Mutating a minibinder against glutathione-dependent formaldehyde-activating protein

The target was glutathione-dependent formaldehyde-activating protein from Hyphomicrobiales.

Target sequence: MATAMSGGCLCGAVRFTATPKDRDVGACHCSMCRKWTAGPFMVVDCADTMKVENDASLGVYRSSEWAERCFCKQCGTALFYRLVGKGQHYVSAEAFDDRAGYALTSQVFIDEKPDYYDFANKTHNMTGAEVFAAFAPPEAGQAKG

Starting binder sequence: GIKKLVKKLLKLAEKIQKSKDKEAFEEFKSAFLEFLKMLDSSEASFELFFKMDYISHNFLRNQ

Predicted structure:
Amino acid sequence: MATAMSGGCLCGAVRFTATPKDRDVGACHCSMCRKWTAGPFMVVDCADTMKVENDASLGVYRSSEWAERCFCKQCGTALFYRLVGKGQHYVSAEAFDDRAGYALTSQVFIDEKPDYYDFANKTHNMTGAEVFAAFAPPEAGQAKG
Amino acid sequence: GIKKLVKKLLKLAEKIQKSKDKEAFEEFKSAFLEFLKMLDSSEASFELFFKMDYISHNFLRNQ
Repeated sequence: MATAMSGGCLCGAVRFTATPKDRDVGACHCSMCRKWTAGPFMVVDCADTMKVENDASLGVYRSSEWAERCFCKQCGTALFYRLVGKGQHYVSAEAFDDRAGYALTSQVFIDEKPDYYDFANKTHNMTGAEVFAAFAPPEAGQAKG
Repeated sequence: GIKKLVKKLLKLAEKIQKSKDKEAFEEFKSAFLEFLKMLDSSEASFELFFKMDYISHNFLRNQ
């Protein structure tokens, strides 16, 4: 049973609803995400369910031909990353009003993570290089025990 | 299919990280947009999109 959840920026000028696919939070440690959010970007996959109530204060940074990073123009809160021309949104977990039940389960760009912090959580971790490996064909053959 | 396109994307990404080859970068962008058309919504992954966004931004910033 998927439940639409409300959220917004620090000042309240941007409000939204979105339906998380699950309660899994992923962290991205790449330099773009860390510069944008002042720490790892903690995302929840909300698929194509995002509905922004009033986009007058919604700031948009076109980070590539396929992607936008969206924030509040008044207070600067980083809110979500979205695919251009598709409805796919990855939303800051902390932008939701009710954050109960979220768990940090994965980290990406772990090889770009600065040394001054670590998460104690047991997570599935990937380096930037390993992200492509997840989409490559599995190697043939099985090594015996 | 998608596996062949992913291998192409990997090679192009390595090439554009090593050089300022604009033709390789345009080919990279075209290949990724083609990949996005083939990608099922159930196969979408924030890790991949953030990686591709990172590669593109680094190339453009270094021009």

All structures and binding effects described here were predicted by computation, and none were measured in a laboratory.

The first candidate combined F50Y and H57N in the binder's third helix, and the modelled interface deteriorated. F50 had sat among the target's C28, C33, F41, V43 and Y81, while H57 had touched target M32 and hydrogen-bonded to Y61. The mutant could not be placed reliably on the target. A hydroxyl may be costly in that largely nonpolar pocket, and asparagine may be too short to replace histidine, but the two effects could not be separated.

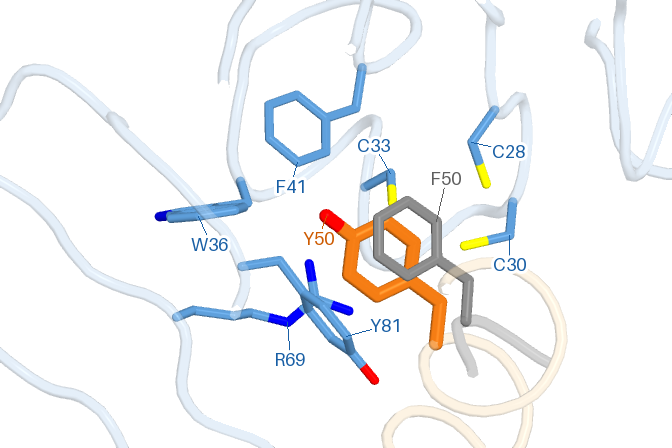
F50Y near target C28, C33, F41 and Y81, with the old side chain in gray, the new one in orange and target residues in blue. Throughout, dashed lines are the polar contacts of just the one model drawn; some don't hold up in repeat predictions, and the text doesn't count them.

With F32W and L33H in the second helix, the modelled interface also deteriorated relative to the starting design. Binder F32 had rested against target W66, and L33 had only grazed target E65. No dependable binding arrangement emerged. The larger indole might have crowded W66, or the polar histidine might have disturbed local packing.

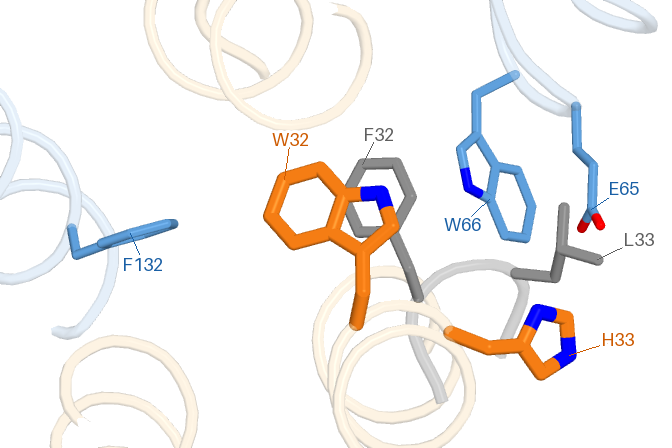
F32W and L33H with target E65, W66 and F132.

The next candidate paired K51R with M52L in the third helix and made the modelled interface worse. K51 had lain against target F109, G128 and F132, hydrogen-bonding to the G128 backbone, and M52 had reached both W66 and F132. The mutant's placement was uncertain. Arginine keeps the charge and leucine stays hydrophobic, so shape may have mattered at one or both sites.

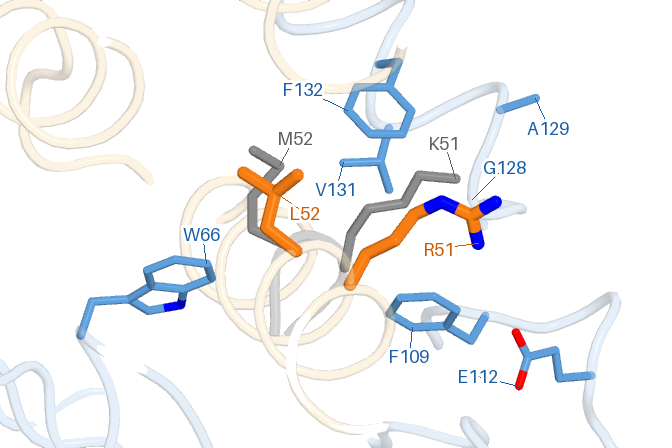
K51R and M52L with target W66, F109, G128 and F132.

S41P, in the binder loop between the second and third helices, left the modelled interface essentially unchanged. Neither serine nor proline made lasting contact with the target. Binder K29 and L33 picked up target W66, and K51 picked up V131, but without a net benefit. The starting design remained the current lead.

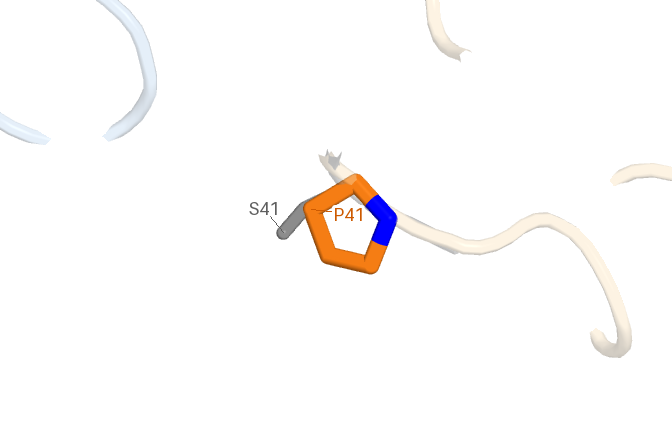
S41P, with no target residue close enough to be drawn.

After L48N in the third helix, the modelled interface deteriorated. The leucine had nestled against target V131, F132 and F135, and the asparagine version found no convincing position on the target. Asparagine is close to leucine in size, but its amide needs hydrogen-bonding partners, which these nonpolar side chains presumably could not supply.

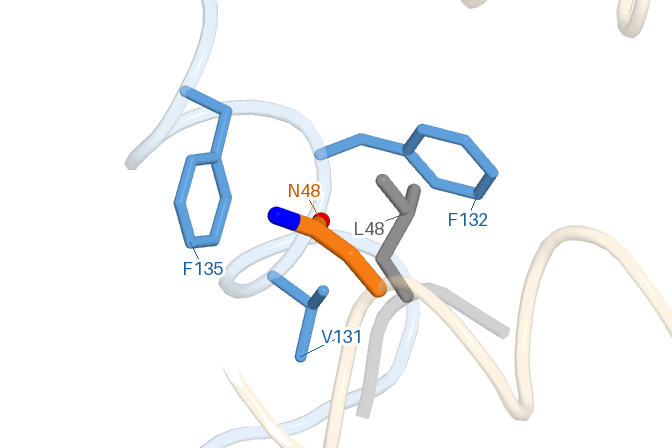
L48N beside target V131, F132 and F135.

F46L, at the start of the third helix, likewise gave a poorer modelled interface. F46 had covered target G26, V43, Y90 and V108 and made a backbone hydrogen bond to Y90. With leucine, the binding arrangement became uncertain. Hydrophobicity alone was apparently insufficient, perhaps because the smaller side chain could not span this patch.

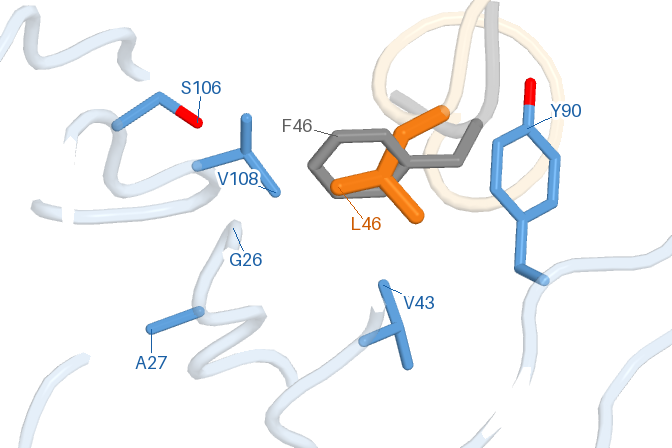
F46L with target G26, V43, Y90 and V108.

The candidate carrying K3R and L10I in the first helix improved the modelled interface greatly. Position 3 only brushed target P137 with either side chain, and position 10 lay against target F132 both before and after. Elsewhere, binder A13 gained contact with F132, K29 with W66 and K51 with V131, while Y54 lost target M32 and H57 lost its hydrogen bond to Y61.

The helices may have settled differently around F132, but the contacts did not account for so large a gain, and neither mutation was tested alone. Both were carried forward in the current lead.

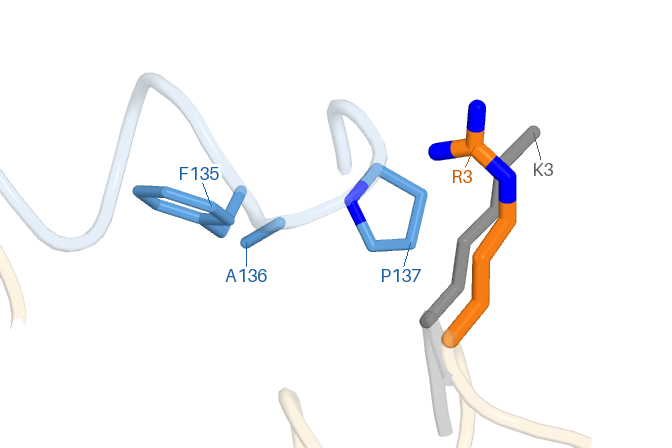
K3R near target F135, A136 and P137.

H57Y came next, toward the end of the third helix, and the modelled interface improved. Histidine and tyrosine both rested on target M32, so no new partner explained the result. The larger ring plausibly covered the methionine better, and the histidine no longer had a hydrogen bond to target Y61 to give up. Y57 joined the current lead.

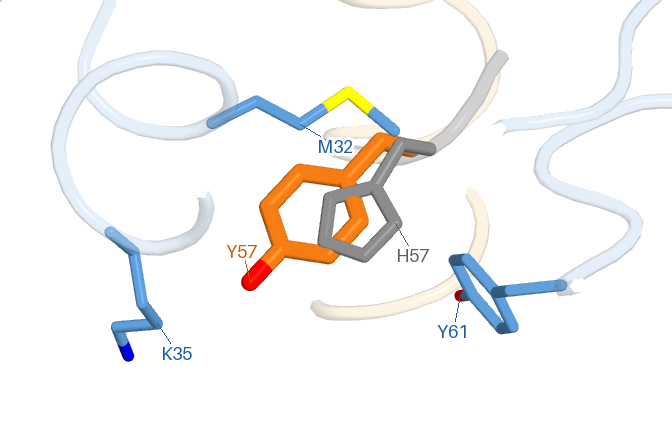
H57Y with target M32, K35 and Y61.

K7R in the first helix made no appreciable difference to the modelled interface. Lysine had only skimmed target E139, whereas arginine formed a salt bridge with it. Charge pairs at the edge of an interface often contribute little because water competes for both partners, which may have been the case here. The current lead kept K7.

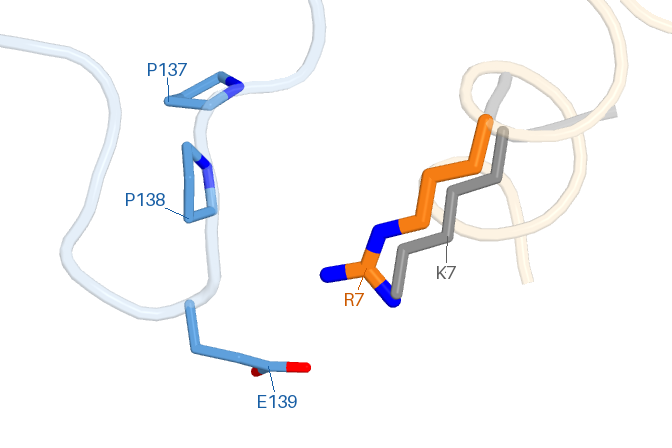
K7R beside target P137, P138 and E139.

With K51A, the modelled interface deteriorated sharply. Alanine still touched target F109 and F132, but it lost G128, V131 and the hydrogen bond to the G128 backbone. Binder E47 also lost target M126, and new contacts from I10 to target A136 and Y54 to target S31 did not compensate. Lysine seemed to do two jobs here, packing with its hydrocarbon stem and donating a hydrogen bond from its tip.

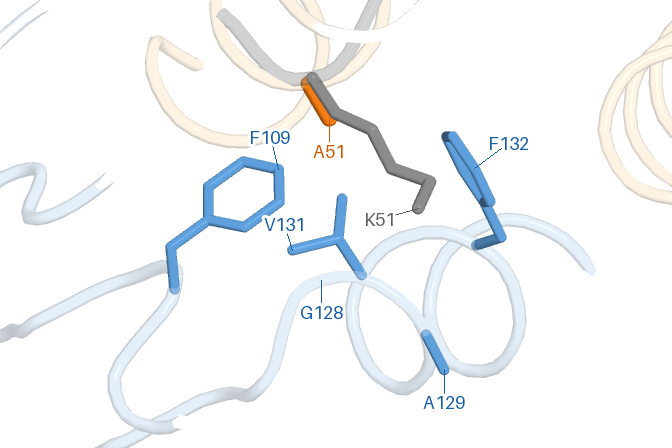
K51A with target F109, G128, V131 and F132.

Combining F32L in the second helix with L48F in the third worsened the modelled interface. Binder L32 still met target W66, but F48 held only F135, where leucine had also reached F132. Binder F49 lost target Y90, and D53 lost its hydrogen bond to S63. Added contacts from binder I10, F28 and L33 did not make up the difference. The bulkier F48 may have shifted the third helix, although the smaller L32 could equally have been responsible.

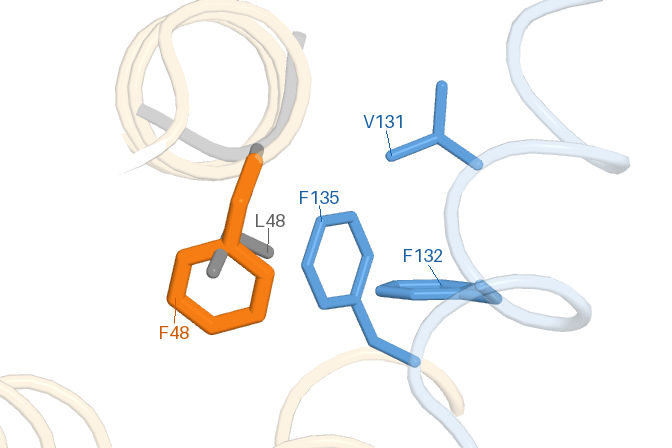
L48F beside target V131, F132 and F135.

F46I caused a large deterioration in the modelled interface. Isoleucine kept its packing against target Y90 but gave up G26, V43, V108 and the backbone hydrogen bond. The losses spread to its binder neighbors: S45 and F50 lost contacts with Y90, and E47 with M126, although D53 gained a hydrogen bond to target Y81. Together with the leucine result, this suggested that a broad ring at position 46 helped seat the whole end of the helix.

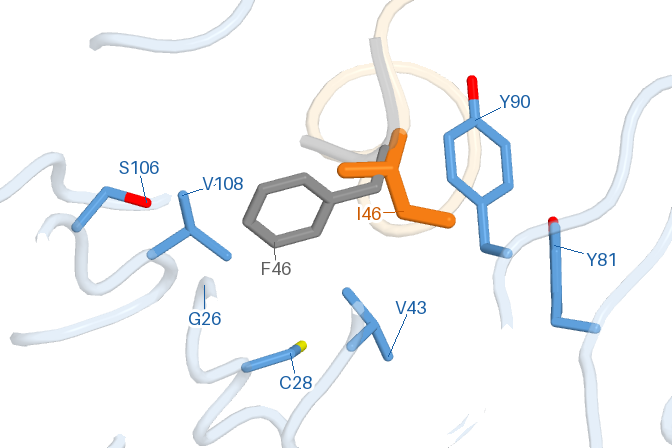
F46I with target G26, V43, Y90 and V108.

The modelled interface improved with V6Y in the first helix. Valine had been only marginally in contact with target F135, A136 and P137. Tyrosine packed against F132, F135 and P137 and hydrogen-bonded to the F132 backbone, so its extra reach and its hydroxyl both appeared useful. Binder I2, L33 and E43 also gained contacts with target P137, E65 and P138, respectively, while F49 lost a backbone hydrogen bond to target Y81. This candidate became the current lead.

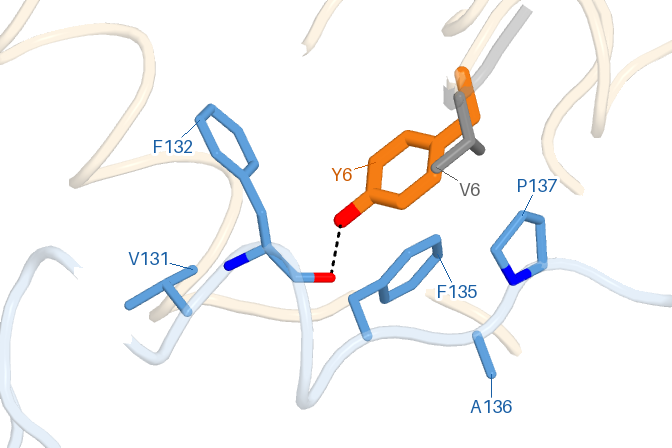
V6Y with target F132, F135, A136 and P137.

K51A was then tried in the current lead containing Y6, and the modelled interface deteriorated. Alanine retained only target F109, losing G128, V131, F132 and the hydrogen bond. Binder A13 also lost F132, and L39 lost a backbone hydrogen bond to target K86. Binder Y54 gained contacts with target S31 and M32, but neither these nor the added tyrosine appeared to replace the lysine.

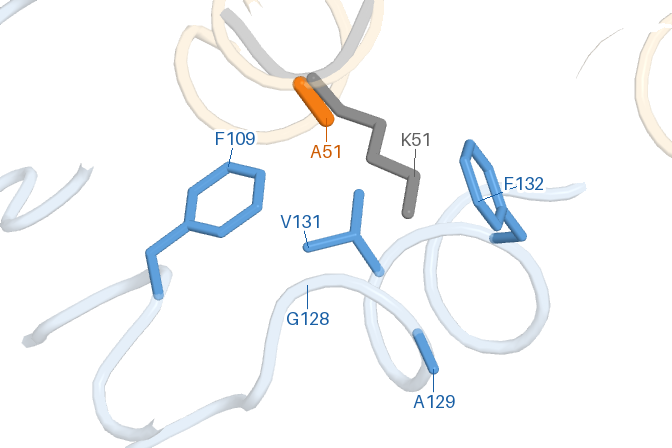
K51A near target F109, G128, V131 and F132.

For the F46W candidate, the modelled interface held about level. Tryptophan preserved the packing against target G26, V43, Y90 and V108 and also reached C28. The backbone hydrogen bonds from binder positions 45 and 46 to Y90 disappeared, as did the F50 contact with Y90, while F49 regained its bond to target Y81. The site seemed to accept a larger aromatic ring, with gains and losses roughly cancelling. F46 stayed in the current lead.

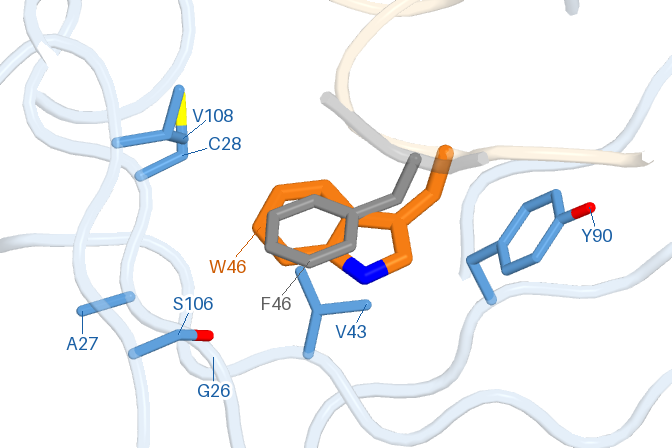
F46W with target G26, C28, V43, Y90 and V108.

Retesting K7R in the current lead left the modelled interface much as it was. This time neither lysine nor arginine engaged the target consistently, and the earlier salt bridge to target E139 did not appear. That fitted a peripheral role for position 7, and the mutation was not kept.

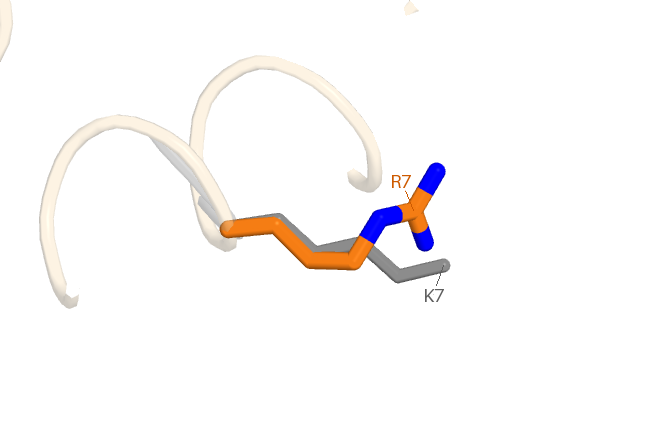
K7R, with no target residue near enough to be shown.

The best design overall carried K3R, V6Y, L10I and H57Y. Its modelled interface was far better than that of the starting design and was predicted with confidence.

Final binder sequence: GIRKLYKKLIKLAEKIQKSKDKEAFEEFKSAFLEFLKMLDSSEASFELFFKMDYISYNFLRNQ

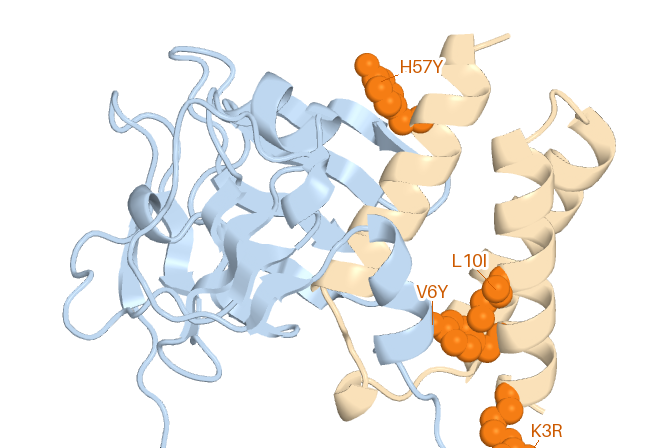
The whole final complex, with the target in pale blue, the binder in pale orange and the side chains that differ from the start as orange spheres.

For this target, the predictions favored a closely fitted, largely hydrophobic third helix. Binder position 46 needed an aromatic ring, phenylalanine or tryptophan, over target G26, V43, Y90 and V108. Leucine suited position 48 against target V131, F132 and F135. Lysine at 51 supplied both packing and a hydrogen bond to the target's G128 backbone, and tyrosine at 57 did better than histidine against target M32.

Binder F49 and F50 filled out the modelled core, F32 and M52 lay against target W66, and D53 paired with target R69 amid hydrogen bonds to S63 and S64. Their roles rested on contacts, since none was mutated alone. In the first helix, the predictions favored tyrosine at 6, reaching target F132, F135 and P137, and R3 with I10 as a pair.

The predictions argued against leucine or isoleucine at 46, asparagine at 48 and alanine at 51. They also disfavored the pairs F50Y with H57N, F32W with L33H, K51R with M52L, and F32L with L48F. Proline at binder position 41 and arginine at 7 were tolerated but brought no predicted benefit.